# Nanobody design review: toxin Doc

The target is toxin Doc from Thermaceae.

Target sequence: MKPTRWLSVAEVMLLHDLALEMHGGEPGCLDPGRLESAVLQAQAEFGGQLLHPTLHEQAAAYLFHIATGHTFVDGNKRTGLLAALTFLELNSSPCTLSEDAAYELALAVGRGELDKAQIAARLRNLEG

Starting nanobody, numbered sequentially rather than by an antibody scheme: EVQLVESGGGLVQAGGSLRLSCVASGIIVEEHMLAWYRQPPGNERDWVATILLRLLYYADSVKGRFTVSRDNAKNTLYLQMNSLEPEDTATYYCWDWNSKIWGQGTLVTVSS

Co-folded model of the target and the binder:
């Protein structure tokens, strides 16, 4: 079994830069400690076991905690989305959502409409 | 040292096509987040496209007309530009997000 390839804080900051290039917004990280905590949630453990045991649940944790964590001045939702998609790509499980569907997912997360299990289901995109 | 060298620019008629190359040294293009930017004469440098792994992102102004790709064996990033418009006239630059290095640029001129 291949070890999971987790994103670093530095990699998430690169994805934030990309989000700003694609969609605009003000640069800046409001709270580096909050950013680090958000990034670490995907690999969080309890009793030596991952809280998010599947790749899609781990990707959902990136999207959820980055999008709702208020870590950046702007671009939180889009950075969270880019993190989730990049994580899945790095782990040989690319997301098949269309660009529009992925964006709508990020908006729904930012509005508090989805929990992590629902996000993971959307990222699996089993019906296409 | 990291170096990015663009080529393939030139003069082309509106509606035409052109392929730009960016040959990299000092990095492995497969492992980096790489981008194309362009600077129209007298204007700011604008983002065009980014490639990360198999993920591709495009500015709205070039979607459907431009395609970014890479050849890992040649350590080269490409930009295929189709249906060129006069507004695409610019110096095109390769950018490595990871090392924060620009290429020297290659000029594309699209005539009416």
């Amino acid at each position: 079994m291949k070890p999971t390839r987790w994103l670093s804080v530095a990699e998430v900051m690169l994805l934030h830069d990309l989000a700003l290039e694609m969609h605009g917004g003000e640069p800046g990280c409001l709270d580096p400690g909050r950013l680090e905590s958000a990034v670490l949630q995907a690999q969080a453990e309890f009793g030596g076991q991952l809280l998010h045991p599947t790749l899609h649940e781990q990707a959902a944790a990136y999207l959820f905690h980055i999008a709702t964590g208020h870590t950046f001045v702007d671009g939180n939702k889009r950075t969270g989305l880019l993190a989730a998609l990049t994580f899945l790509e790095l782990n040989s499980s690319p997301c098949t959502l269309s660009e529009d569907a992925a964006y709508e997912l990020a908006l729904a997360v930012g509005r508090g409409e989805l929990d992590k299990a629902q996000i993971a289901a959307r990222l699996r995109n089993l019906e296409g | 040292e990291v170096q990015l060298v663009e080529s393939g620019g030139g003069l082309v008629q509106a509606g035409g096509s052109l392929r730009l190359s960016c040959v990299a040294s000092g990095i492995i293009v497969e492992e980096h987040m790489l981008a194309w930017y362009r600077q129209p004469p007298g204007n700011e440098r604008d983002w065009v496209a980014t490639i990360l792994l198999r993920l591709l992102y495009y500015a709205d102004s070039v979607k459907g007309r431009f395609t970014v790709s890479r050849d890992n064996a040649k350590n080269t990033l490409y930009l295929q530009m189709n249906s060129l418009e006069p507004e695409d006239t610019a110096t095109y630059y390769c950018w490595d997000w990871n090392s924060k290095i620009w290429g020297q640029g290659t000029l594309v001129t699209v005539s009416s």

Every structure and binding outcome here comes from computation, not measurement.

## 1. p.Leu55Asp

The predicted affinity of p.Leu55Asp is severely compromised relative to the template, the best design so far. In the binder's CDR2, Leu55 packs against target Thr86 and Glu89. Aspartate loses Thr86 and brings a negative charge close to Glu89. That repulsion probably outweighs a new hydrogen bond from binder Arg54 to the Glu89 backbone.

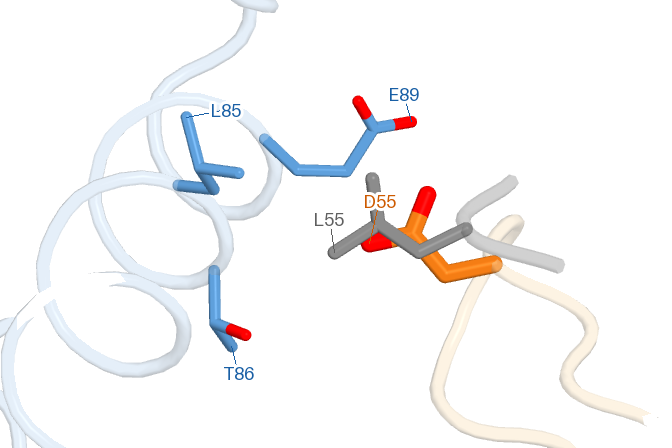
The p.Leu55Asp site with target Leu85, Thr86 and Glu89, showing the old side chain in gray, the new in orange and target residues in blue. Each close-up shows one of several predicted models, with close polar atoms joined by dashes; the text goes by what most predictions agree on, which may be fewer bonds.

## 2. p.Met33Trp

With p.Met33Trp, the binder likely ranks below the template. Met33 in CDR1 rests on target Leu14 and Leu18. Tryptophan keeps Leu14 and reaches Glu11, Leu15 and Thr86, but gives up Leu18. Binder Leu55 also loses target Thr86, and binder Trp97 loses target Glu21, suggesting that the rigid ring disturbs the surrounding fit.

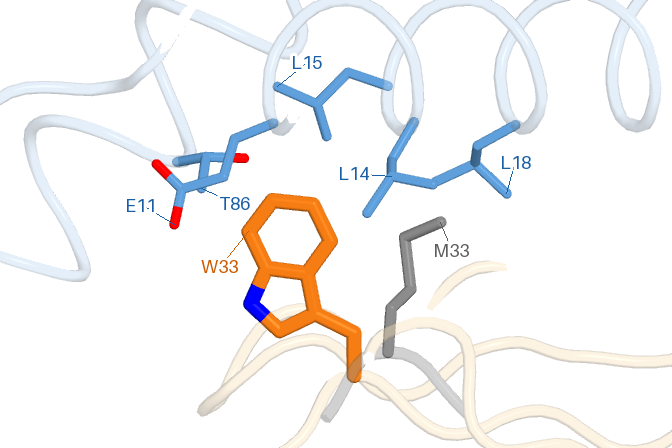
The p.Met33Trp site with target Glu11, Leu14, Leu15, Leu18 and Thr86.

## 3. p.Leu53Gly/p.Leu55Pro

Checked in silico, p.Leu53Gly/p.Leu55Pro looks like a major downgrade. These CDR2 leucines together cover target Thr86, Glu89 and Leu90. Gly53 only grazes Glu89, and Pro55 holds no lasting contact. The binder shifts, its Met33 leaving target Leu18 and its Arg54 losing the salt bridge to Glu89. Lost packing and altered loop geometry may both contribute.

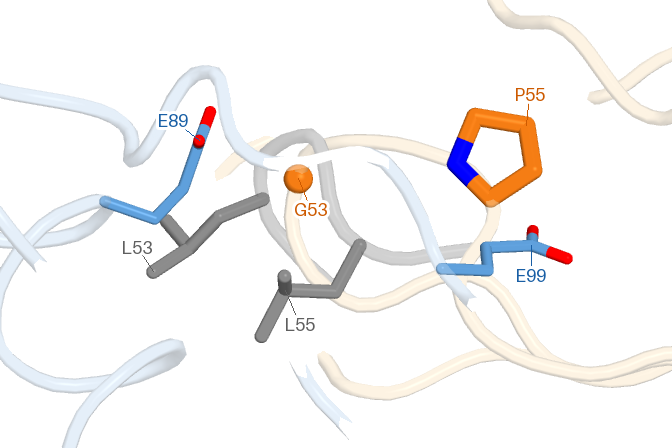
The p.Leu53Gly/p.Leu55Pro sites with target Glu89 and Glu99, the old binder laid onto the new pose.

## 4. p.Tyr57Phe

Following p.Tyr57Phe, the complex is predicted to be more stable. Both rings at this CDR2 position pack against target Leu18, Met22 and Leu82, so the contacts alone do not explain the gain. Plausibly, this nonpolar patch prefers a ring without a hydroxyl, which is costly to bury unpaired. This variant becomes the template.

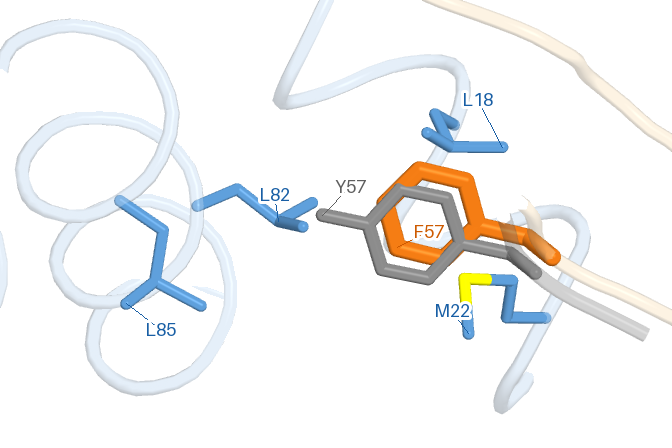
The p.Tyr57Phe site with target Leu18, Met22, Leu82 and Leu85.

## 5. p.Arg54His/p.Trp97Glu

Predicted affinity for p.Arg54His/p.Trp97Glu is badly compromised. In CDR2, His54 hydrogen-bonds to target Glu89, which Arg54 only brushes in the current template. In CDR3, Trp97 lies across target Asp17, Leu18 and Glu21, whereas Glu97 touches Leu14 and Asp17, placing like charges together. Trading a broad ring for repulsion is the likelier cause, though the mutations are not tested separately.

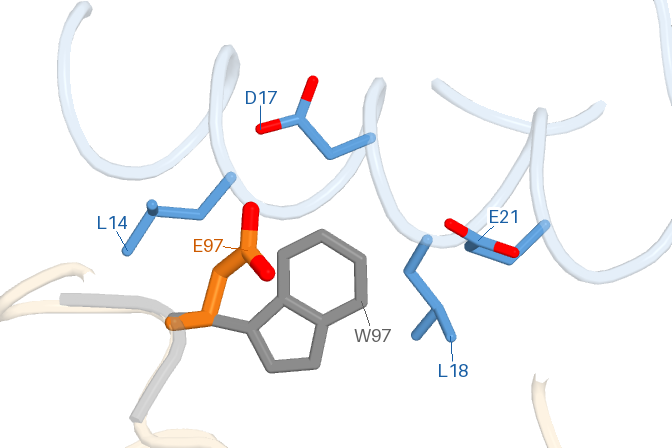
The p.Trp97Glu site with target Leu14, Asp17, Leu18 and Glu21.

## 6. p.Asn98Asp/p.Lys100Ser

With p.Asn98Asp/p.Lys100Ser, the binder likely ranks far below the template. CDR3 residue 98 makes only glancing contact with target Leu14 in either form. Lys100 forms a salt bridge with target Asp17, while serine has no steady partner. Removing a positive charge and adding a negative one probably suits this acidic stretch of the target poorly.

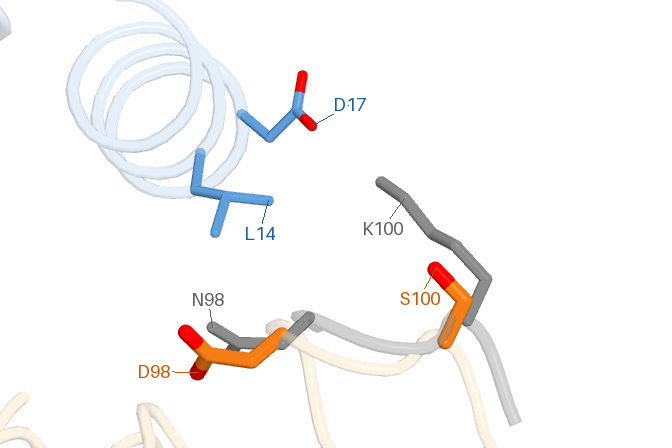
The p.Asn98Asp/p.Lys100Ser sites with target Leu14 and Asp17.

## 7. p.Lys100His

In silico, p.Lys100His looks like a downgrade. Histidine is shorter than lysine and mostly uncharged at neutral pH, and the salt bridge to target Asp17 disappears with nothing in its place. This single mutation supports a useful role for binder Lys100 in the current template.

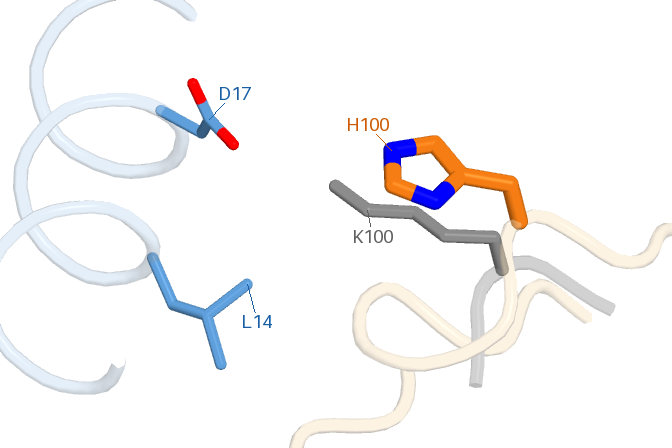
The p.Lys100His site with target Leu14 and Asp17.

## 8. p.Leu55Phe/p.Phe57Met

Following p.Leu55Phe/p.Phe57Met, the modelled complex is much less stable. In the template, binder Leu55 touches target Thr86, and binder Phe57 covers target Leu18, Met22 and Leu82. The variant cannot be placed reliably, so its contacts are unknown. Both replacements are hydrophobic, which suggests that shape matters too, but neither can be singled out.

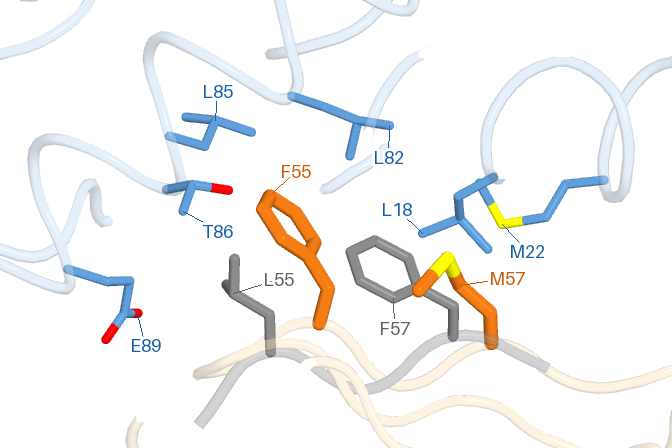
The p.Leu55Phe/p.Phe57Met sites with target Leu18, Met22, Leu82, Leu85, Thr86 and Glu89.

## 9. p.Met33Tyr

The expected affinity of p.Met33Tyr is severely compromised. Where binder Met33 packs against target Leu14 and Leu18, tyrosine yields no trustworthy binding arrangement. As with tryptophan, a rigid ring may fit less well than a flexible chain, although size cannot explain why tyrosine fares worse.

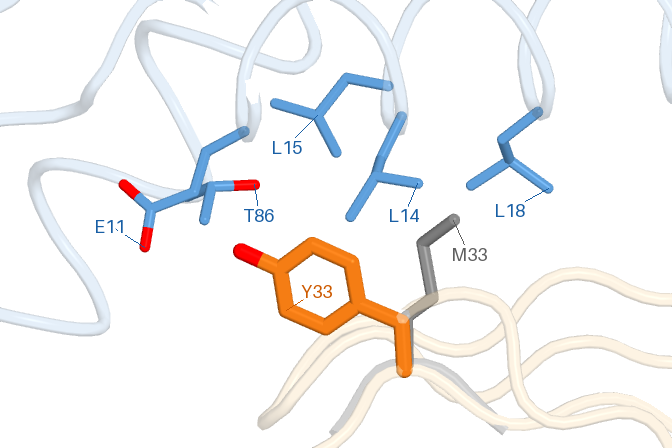
The p.Met33Tyr variant laid onto the template's pose, with target Glu11, Leu14, Leu15, Leu18 and Thr86.

## 10. p.Met33Ala/p.Leu56Ile

With p.Met33Ala/p.Leu56Ile, the binder likely ranks below the template. Ala33 loses target Leu18 and scarcely reaches Leu14, while CDR2 residue 56 has no consistent contact before or after. Binder Trp97 and Asn98 pick up Leu14, and binder Leu55 trades target Thr86 for Leu85, but binder Phe57 loses Leu18. Alanine probably leaves the leucine patch underfilled, though an indirect effect of Ile56 remains possible.

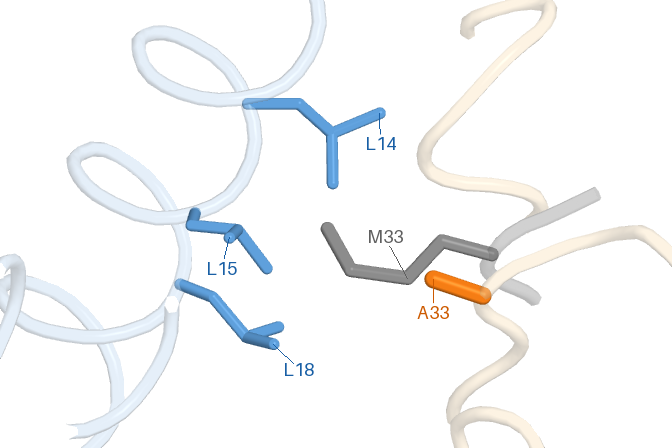
The p.Met33Ala site with target Leu14, Leu15 and Leu18.

## 11. p.Leu55Met

Checked in silico, p.Leu55Met looks like an upgrade. In the template, binder Leu55 packs only against target Thr86, whereas methionine spans Leu85, Thr86 and Glu89. Its longer, unbranched chain appears to follow the helix surface without bringing a charge near Glu89. The template now carries Met55 and Phe57.

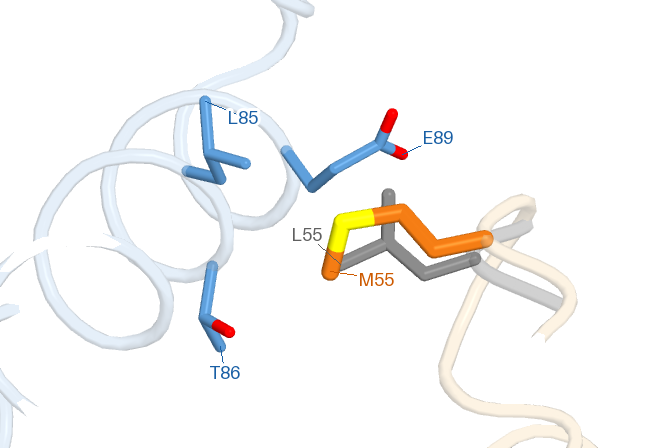
The p.Leu55Met site with target Leu85, Thr86 and Glu89.

## 12. p.Leu53Ile/p.Phe57Gly

Following p.Leu53Ile/p.Phe57Gly, the complex is predicted to be far less stable. Binder Leu53 normally meets target Glu89 and Leu90, and binder Phe57 meets target Leu18, Met22 and Leu82. No dependable pose emerges for the variant. Deleting the ring is chemically the more drastic change, but this pair alone cannot assign the loss.

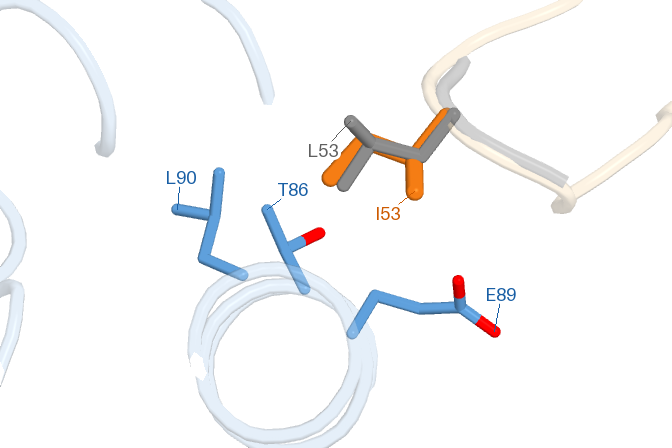
The p.Leu53Ile site with target Thr86, Glu89 and Leu90, the variant laid onto the template's pose.

## 13. p.Met55Tyr/p.Trp97His

Predicted affinity for p.Met55Tyr/p.Trp97His is heavily compromised. Binder Tyr55 keeps target Glu89 and hydrogen-bonds to the Leu85 backbone, but loses packing on Leu85 and Thr86. Binder His97 hydrogen-bonds to target Glu21 while surrendering Asp17 and Leu18. Binder Trp47 and Thr50 also gain hydrogen bonds to Glu21, and the Lys100 bridge to target Asp17, absent from the current template, returns. These polar gains apparently cannot repay the lost packing.

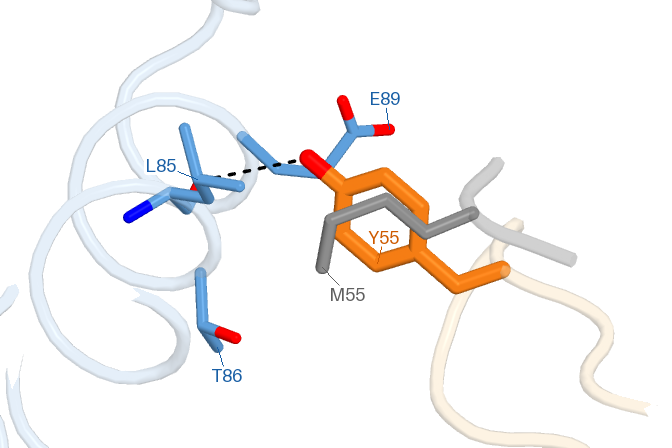
The p.Met55Tyr site with target Leu85, Thr86 and Glu89.

## 14. p.Thr50Lys/p.Leu52Asn

With p.Thr50Lys/p.Leu52Asn, the binder likely ranks far below the template. In CDR2, Thr50 sits against target Leu18, and Leu52 lightly touches target Leu15 and Thr86. The variant's placement is too uncertain to read contacts from. A long charged chain and a polar amide may both be poor partners for this leucine-rich surface.

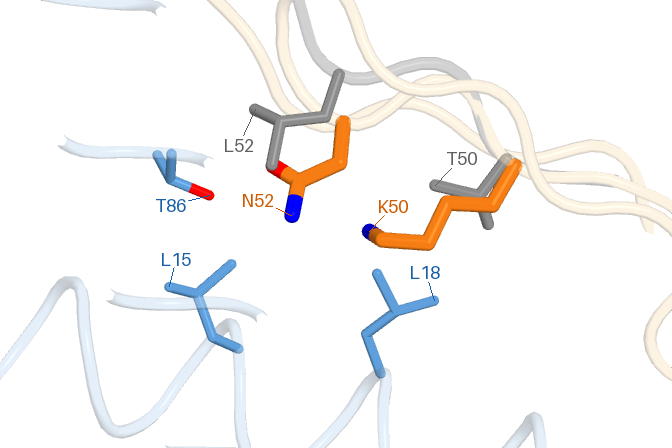
The p.Thr50Lys/p.Leu52Asn variant laid onto the template's pose, with target Leu15, Leu18 and Thr86.

## 15. p.Val29Ala/p.Leu53Ile

In silico, p.Val29Ala/p.Leu53Ile looks like an upgrade. CDR1 residue 29 has no steady target contact in either form, and binder Ile53 keeps target Leu90 while releasing Glu89. The gains lie elsewhere: binder Glu31 forms a salt bridge with target Arg5 and packs against Leu90, and framework Trp47 regains target Leu18. The loops may settle differently, but neither mutation can be credited alone. Both join the template, and the tolerance of Ile53 here points toward Gly57 as the problem in trial 12.

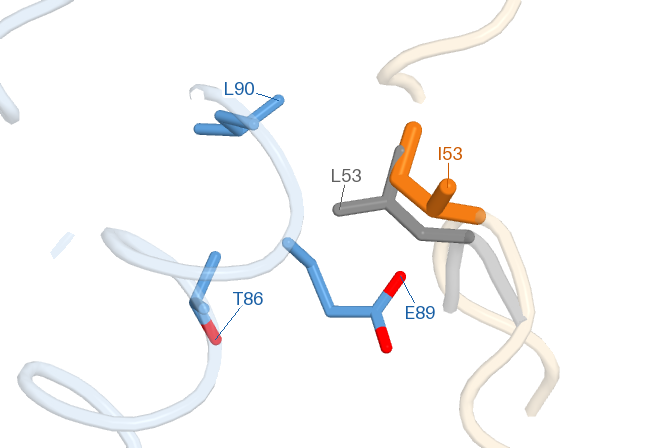
The p.Leu53Ile site with target Thr86, Glu89 and Leu90.

## 16. p.Phe57Leu

Following p.Phe57Leu, the modelled complex is much less stable. Binder Leu57 retains target Leu18 but loses Met22 and Leu82. Hydrophobicity alone seems insufficient here, with the breadth of a ring needed to span all three. The template keeps Phe57.

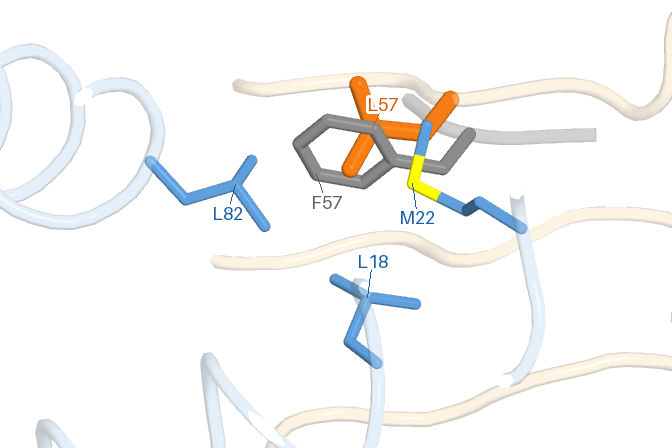
The p.Phe57Leu site with target Leu18, Met22 and Leu82.

## The resulting design

The best design comes from trial 15 and carries p.Val29Ala/p.Leu53Ile/p.Leu55Met/p.Tyr57Phe. It is predicted to bind far better than the starting nanobody, with a confidently modelled interface.

Final sequence: EVQLVESGGGLVQAGGSLRLSCVASGIIAEEHMLAWYRQPPGNERDWVATILIRMLFYADSVKGRFTVSRDNAKNTLYLQMNSLEPEDTATYYCWDWNSKIWGQGTLVTVSS

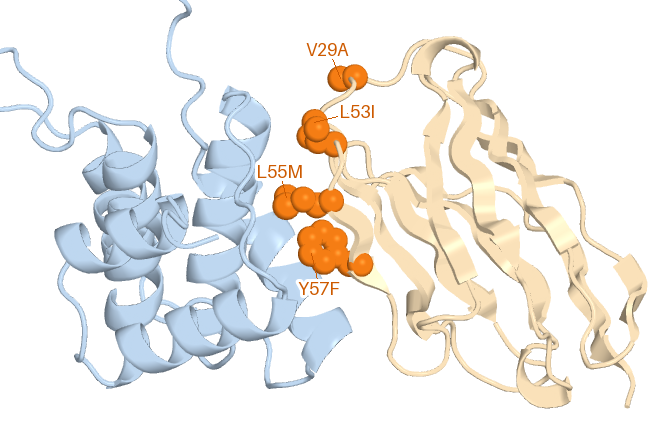
The whole final complex, with the target in pale blue, the binder in pale orange and side chains that differ from the start as orange spheres.

## What the predictions favor

The predictions favor close nonpolar packing on the target's helices around Leu18, which binder Met33, Trp47, Thr50, Phe57 and Trp97 all touch. Position 57 does best with an aromatic ring lacking a hydroxyl. Flexible methionine is the best residue tried at both 33 and 55, the latter spanning target Leu85, Thr86 and Glu89. Aliphatic chains at binder 52 and 53 cover target Thr86 and Leu90. Tryptophan appears worth keeping at 97, although it is only replaced alongside other mutations.

Polar contacts complete the modelled interface: binder Glu31 pairs with target Arg5, Tyr37 with Glu21, Arg54 with Glu89 and Lys63 with Glu99. Binder Lys100 is preferred to histidine, though its bridge to target Asp17 comes and goes and is not among the final contacts.

The predictions argue against acidic side chains near target Asp17 or Glu89, aromatic rings at binder 33, smaller side chains at 57, and hydrogen bonds gained at the expense of packing.